# Mutational analysis of a nanobody against polyhydroxyalkanoic acid synthase

The target was polyhydroxyalkanoic acid synthase from Pseudomonadota.

Target sequence: MAGFRVSKPYTMPVEELREAAQGLAATLEQQHGVKARWQGDSVRIKGAGVDGELSFEGGVVDVSVRLGLLASAFKGVLENEVRRYLDEYIT

Starting nanobody, numbered sequentially along the chain: QVQLVESGGGLVQAGGSLRLSCAASGFTVSLNVMYWYRQAPGKEREWVAAIIPGDGATRYADSVKGRFTISRDNAKNTVYLQMNSLKPEDTAVYYCNVKVYPDGSESEDYWGQGTQVTVSA

Co-folded model of the target and the binder:
Amino acid sequence: MAGFRVSKPYTMPVEELREAAQGLAATLEQQHGVKARWQGDSVRIKGAGVDGELSFEGGVVDVSVRLGLLASAFKGVLENEVRRYLDEYIT
Amino acid sequence: QVQLVESGGGLVQAGGSLRLSCAASGFTVSLNVMYWYRQAPGKEREWVAAIIPGDGATRYADSVKGRFTISRDNAKNTVYLQMNSLKPEDTAVYYCNVKVYPDGSESEDYWGQGTQVTVSA
């Protein structure tokens, strides 16, 4: 099954993390044609063969993504972009 | 189907220790973020500790840092919370929690029924 899971513990204030997560969601919307829907401290990301969730309750940011057949060709690019963003903006 | 069963709670004097266990079934502990939460009477549930998949990095709430240790035993599919230097403020029902992604994208949130920890002065 094509997909990926990325998790990172964080120490930054949750409000700053929420802003960073909003930035990641906006980047994915712009670059990959997905839509984000927020619900509390989580966001669903859907579109273009991508279906995923990001949550940040409990001291960990946790991203889980499922990729449709055609979108799976971009798994490496999307996963690396998510990891790079988390590494750069989540402390 | 996903099930979490906590055990190991009890009555302990301040300064004492307890180890809580969370036996899991229906999913693989080492492939998911595992959490401990607690809820004291009249208070909202609060996060206590987490352990992530892979390298098993951990994170703790400031109130328990240095006193509590989360760990896991993958062979037993079980998560532990070692609680040392217990204080009356640690009195609560402790819950094990997991968010699983059965289809890879949409989470399902599961909680155990909890185990009571009571710390007497």

All structures and changes in binding reported here were computed, and none was measured.

## Trial 1: Y35→T

The CDR1 variant Y35→T was predicted to be a much weaker binder than the starting design, which served as the first template. The tyrosine had packed against target loop residue G58, whereas threonine held no stable contact, probably because it was too short. Binder G104 also lost its backbone hydrogen bond to target V65. The mutation was discarded.

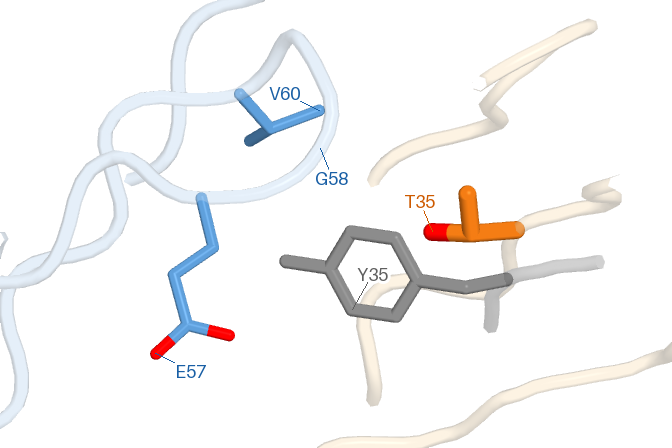
Y35→T near target E57, G58 and V60, with the old side chain gray, the new one orange and target residues blue. The close-ups each come from a single predicted structure, whose polar contacts are dashed; the text goes by what most predictions agree on, which may be fewer bonds.

## Trial 2: G104→V

Under G104→V in CDR3, predicted affinity fell sharply, and glycine was kept. Its backbone had hydrogen-bonded to S64 and V65 on a target strand. The variant could not be placed reliably, but a branched side chain may have hindered that close approach.

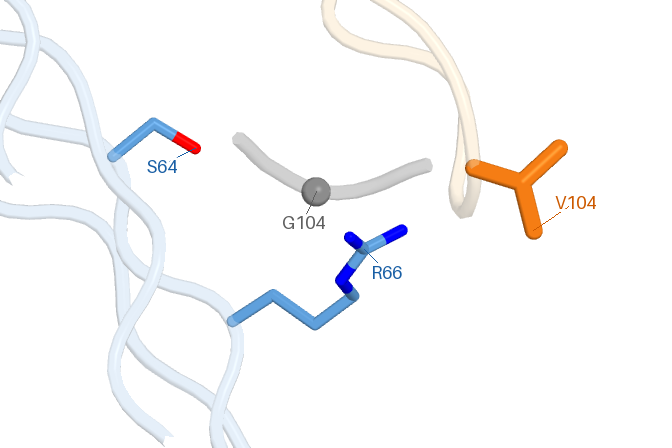
G104→V laid onto the template's pose, with target S64 and R66.

## Trial 3: Y35→N

The computed effect of Y35→N on binding was a large reduction, so the template stood. No dependable binding geometry emerged. Like threonine, asparagine may have lacked the reach to replace the tyrosine against target G58.

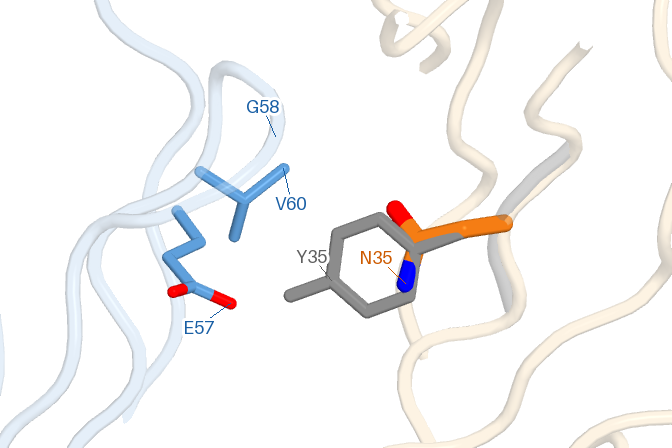
Y35→N laid onto the template's pose, with target E57, G58 and V60.

## Trial 4: P53→G and E106→N

Together, P53→G and E106→N seemed to help predicted binding, and both entered the template. In CDR2, proline had only grazed target S7, and glycine made no lasting contact. In CDR3, the glutamate's salt bridge to target R44 became a hydrogen bond from neutral asparagine.

Nearby, binder Y101 gained a hydrogen bond to target E53, and binder D103 exchanged its backbone hydrogen bond to target R66 for a salt bridge. These adjustments may explain the gain, but neither mutation could be credited separately.

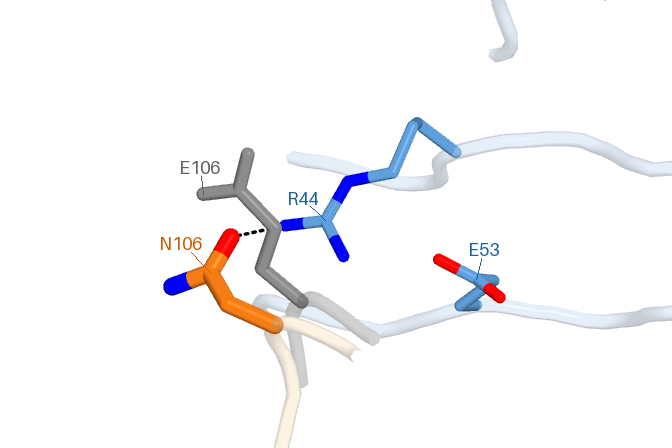
E106→N with target R44 and E53.

## Trial 5: R59→K

Modelled binding strength for the CDR2 variant R59→K was far lower than for the template, and arginine was retained. It had lain against target P9, Y10, T11 and G59 and hydrogen-bonded to the Y10 backbone. The lysine variant's placement was uncertain. Since the charge was conserved, the broad, flat guanidinium group probably mattered.

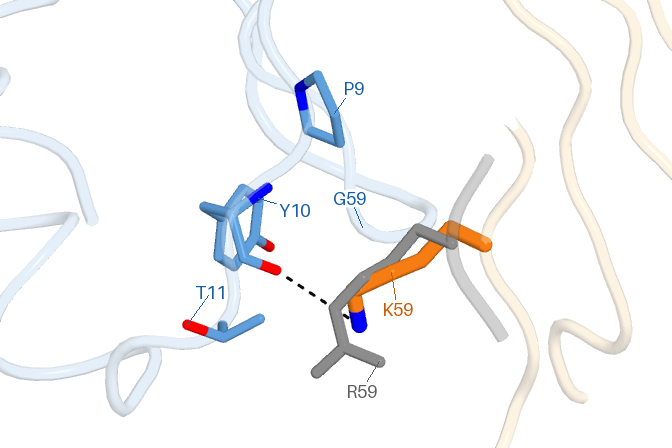
R59→K with target P9, Y10, T11 and G59.

## Trial 6: Y101→F

Introducing Y101→F in CDR3 produced a steep decline in predicted binding, and it was not adopted. The tyrosine had packed against target R5, E53 and S64 while hydrogen-bonding to E53. Phenylalanine lacks only the hydroxyl, which implicated that bond, although the modelled complex was too uncertain to confirm this.

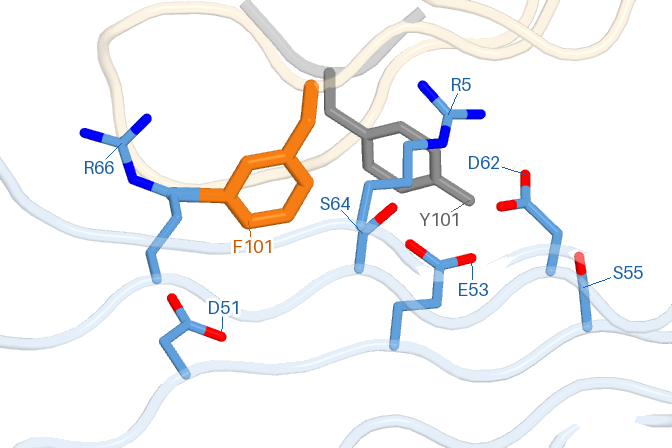
Y101→F with target residues including R5, E53 and S64.

## Trial 7: S105→A

The CDR3 variant S105→A was predicted to be a stronger binder and became the template. Serine had packed against target D51 and made a backbone hydrogen bond to target R44. Alanine gave up that bond but rested against both D51 and R66 of the target, while binder D103 regained its backbone hydrogen bond to R66. A methyl group may have fitted this spot better than a hydroxyl-bearing side chain.

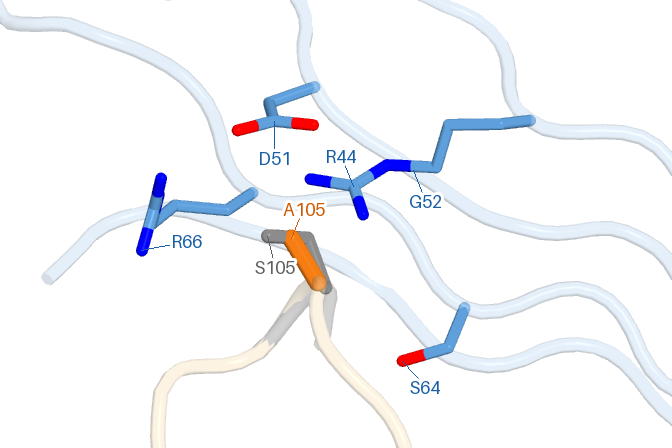
S105→A with target residues including R44, D51 and R66.

## Trial 8: Y101→F

Under Y101→F, now made in the updated template, predicted affinity again dropped sharply, and tyrosine stayed. This time the ring was seen to keep its packing against target R5, E53 and S64, but the hydrogen bond to E53 was gone. A new hydrogen bond from binder K99 to target S55 did not compensate, strengthening the case for the hydroxyl.

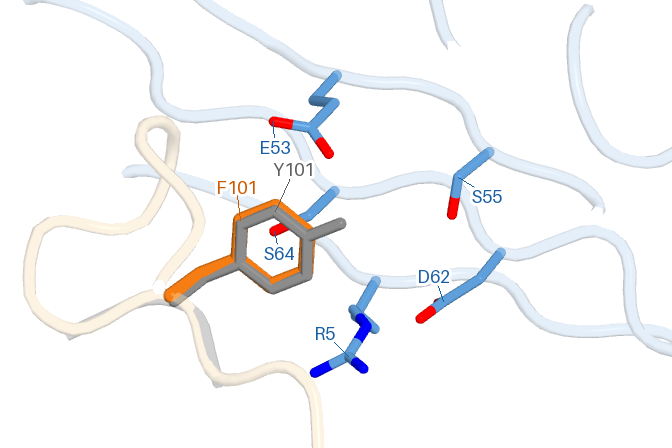
Y101→F with target R5, E53, S55, D62 and S64.

## Trial 9: Y101→L

Judged against the template, the effect of Y101→L was a large reduction in computed binding, and it was dropped. The variant had no well-defined position on the target. Leucine is hydrophobic but offers neither a flat ring nor a side-chain donor for target E53, and both losses may have contributed.

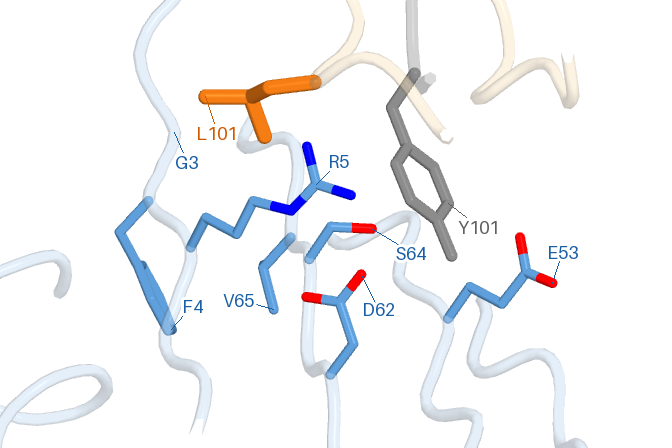
Y101→L with target residues including R5, E53 and S64.

## Trial 10: Y101→N

Y101→N seemed to hurt predicted binding severely, leaving the template unchanged. No trustworthy complex was obtained. Asparagine can donate hydrogen bonds, but it was presumably too short to reproduce the tyrosine's bond to target E53 and its surrounding packing.

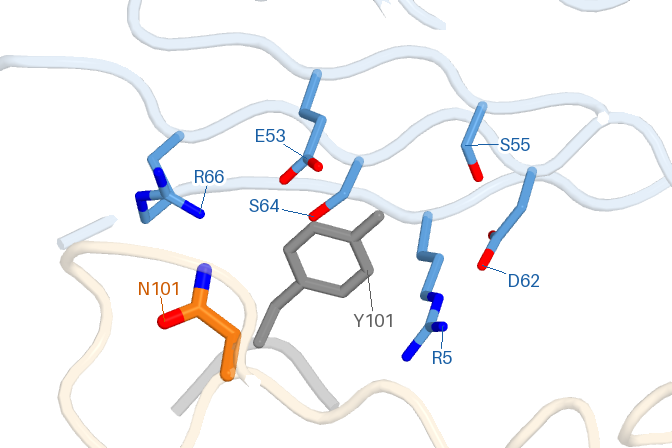
Y101→N with target residues including R5, E53 and S64.

## Trial 11: N32→Q and I52→M

With N32→Q and I52→M, expected binding strength was far below the template's, and neither was kept. In CDR1, N32 had hydrogen-bonded to target R5, and in CDR2, I52 had packed against target S7, P9 and V60. Both replacements have similar chemistry but greater length, which may have spoiled a close fit. The variant's contacts were unresolved, and either mutation could have been responsible.

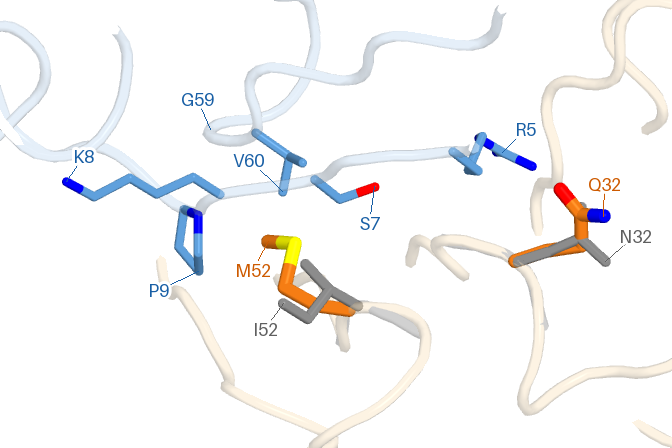
N32→Q and I52→M laid onto the template's pose, with target residues including R5, S7, P9 and V60.

## Trial 12: S107→Y

Introducing S107→Y in CDR3 brought a large decline in modelled binding, so serine remained. It had hydrogen-bonded to target E53, which also engaged binder Y101. A second bulky ring may have crowded this site, although the variant could not be positioned with confidence.

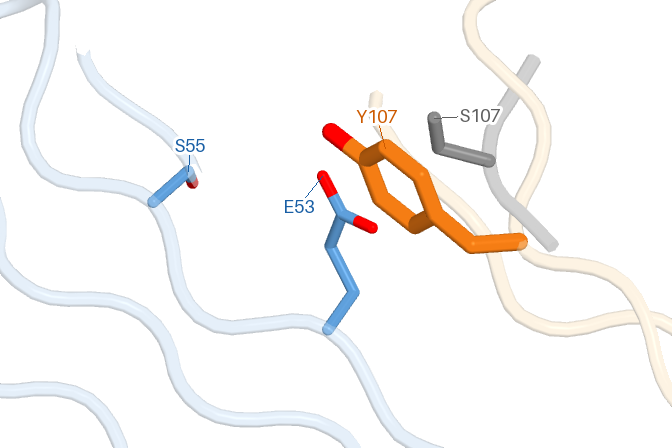
S107→Y with target E53 and S55.

## Trial 13: Y35→R

The Y35→R variant was predicted to bind more strongly than the template and replaced it. Where tyrosine had simply rested on target G58, arginine packed against target E57 and G58, hydrogen-bonded to both backbones and formed a salt bridge with E57. A long, positive side chain with several donors appeared well suited to this acidic loop.

Binder K99 also gained a salt bridge to target E57. The improvement came even though binder D109 now lay near that like-charged glutamate and binder S107 lost its hydrogen bond to target E53.

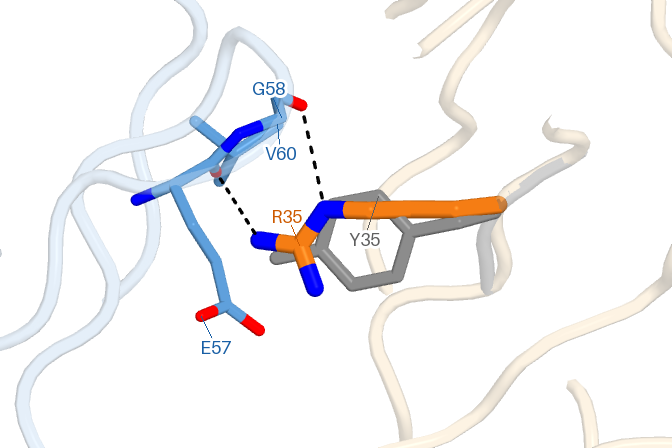
Y35→R with target E57, G58 and V60.

## Trial 14: V33→T

Under V33→T in CDR1, predicted affinity went down, and valine was kept. Threonine preserved the packing against target V60 and added a hydrogen bond to target D62. However, the salt bridge of binder R35 switched from target E57 to D62, and binder K99 lost its bridge to target E53. The added polar group may have disrupted more useful pairings than it created.

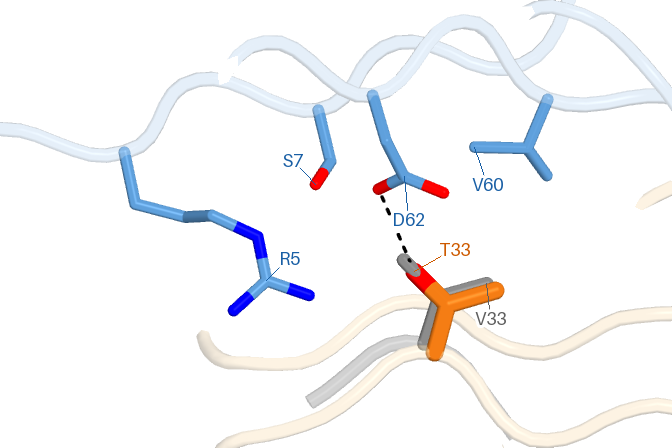
V33→T with target R5, S7, V60 and D62.

## Trial 15: A57→G

The computed effect of A57→G in CDR2 was about neutral, and the template was left as it was. Alanine had packed against target P9, which glycine only brushed. That methyl contact therefore appeared to contribute little.

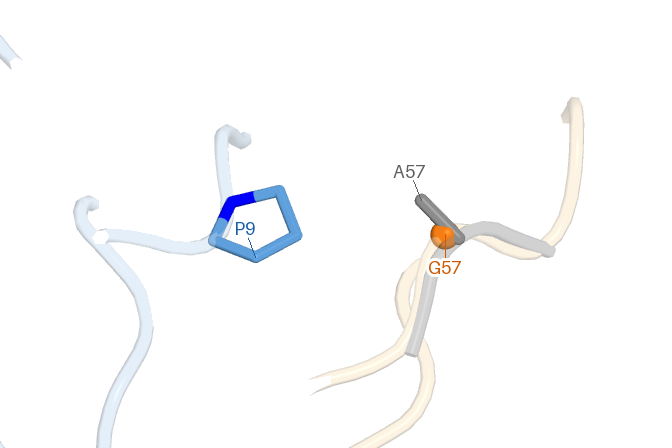
A57→G with target P9.

## Trial 16: D103→I

D103→I in CDR3 seemed to hurt predicted binding and was not carried forward. The aspartate's salt bridge to target R66 gave way to packing against target M1 and R66. Binder Y101 shifted its hydrogen bonding from target E53 to S55 and D62, while binder R35 and K99 lost salt bridges to target E57 and E53, respectively. Nonpolar contact apparently could not make up for these charge pairs.

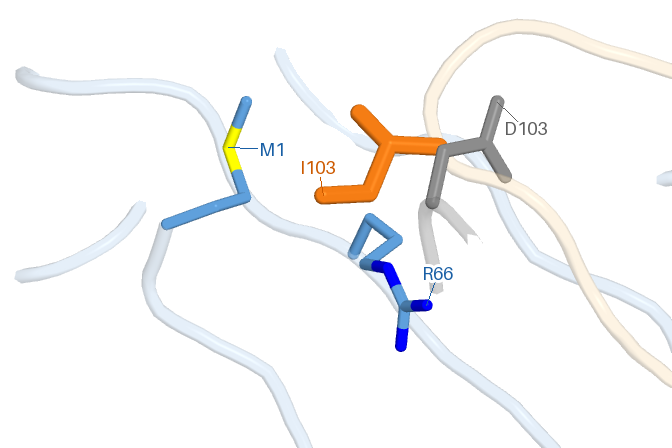
D103→I with target M1 and R66.

## Trial 17: R35→K and S107→T

Modelled binding strength with R35→K and S107→T was much lower than for the template, and both were discarded. The variant's binding mode was unclear. Lysine may have failed to reproduce arginine's multiple bonds to target E57 and G58, or threonine may have crowded target E53, which serine had only lightly touched. The trial could not separate these possibilities.

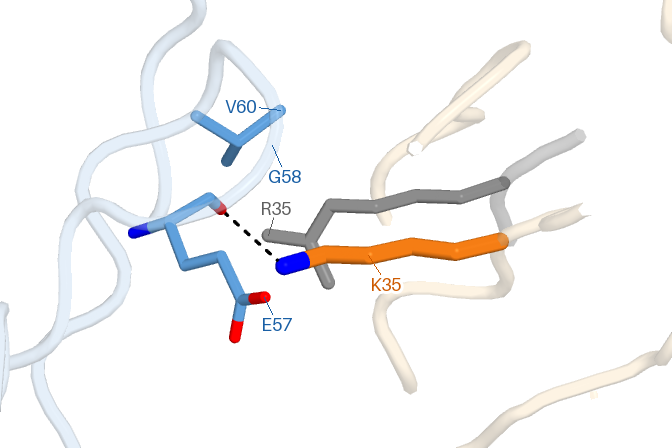
R35→K with target E57, G58 and V60.

## Trial 18: S107→N

Introducing S107→N caused a steep decline in predicted binding, and the template stood. Asparagine turned serine's marginal contact with target E53 into packing and a hydrogen bond. Meanwhile, binder Y101 lost its own bond to E53 and its packing against target R5, and binder R35 lost its salt bridge to target E57. The larger side chain may have competed with the tyrosine.

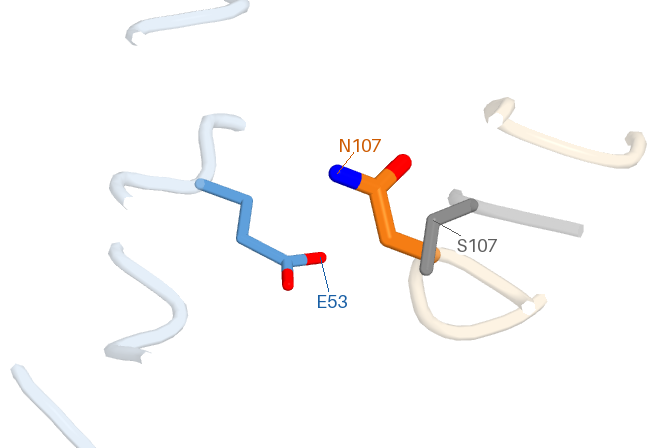
S107→N with target E53.

## Final design and target preferences

The best design carried Y35→R, P53→G, S105→A and E106→N. It was predicted to bind far better than the starting nanobody, with a confidently modelled interface.

Final sequence: QVQLVESGGGLVQAGGSLRLSCAASGFTVSLNVMRWYRQAPGKEREWVAAIIGGDGATRYADSVKGRFTISRDNAKNTVYLQMNSLKPEDTAVYYCNVKVYPDGANSEDYWGQGTQVTVSA

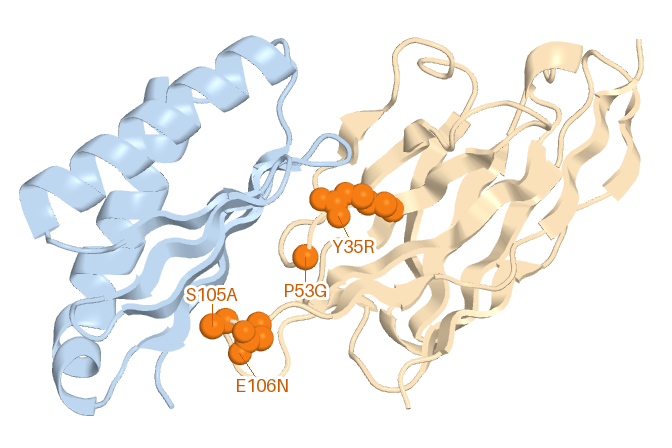
The final complex, with the target pale blue, the binder pale orange and side chains that differ from the start as orange spheres.

Against the target's loops, the predictions favored two binder arginines: R35 for target E57 and G58, and R59 for target Y10, T11 and G59. Against its strands, they favored a ring with a hydroxyl at binder position 101 for target R5 and E53, an acidic residue at 103 for target R66, and nonpolar valine at 33 for target V60. Small residues were preferred along CDR3, at G104, A105 and S107. Support for binder G53 and N106, and for retaining N32 and I52, came only from paired mutations.

The predictions disfavored short polar residues at binder position 35, lysine at 59, every tested replacement of Y101, and added bulk at 104 or 107. They also argued against new hydrogen bonds that came at the expense of existing interactions with target E53 and E57.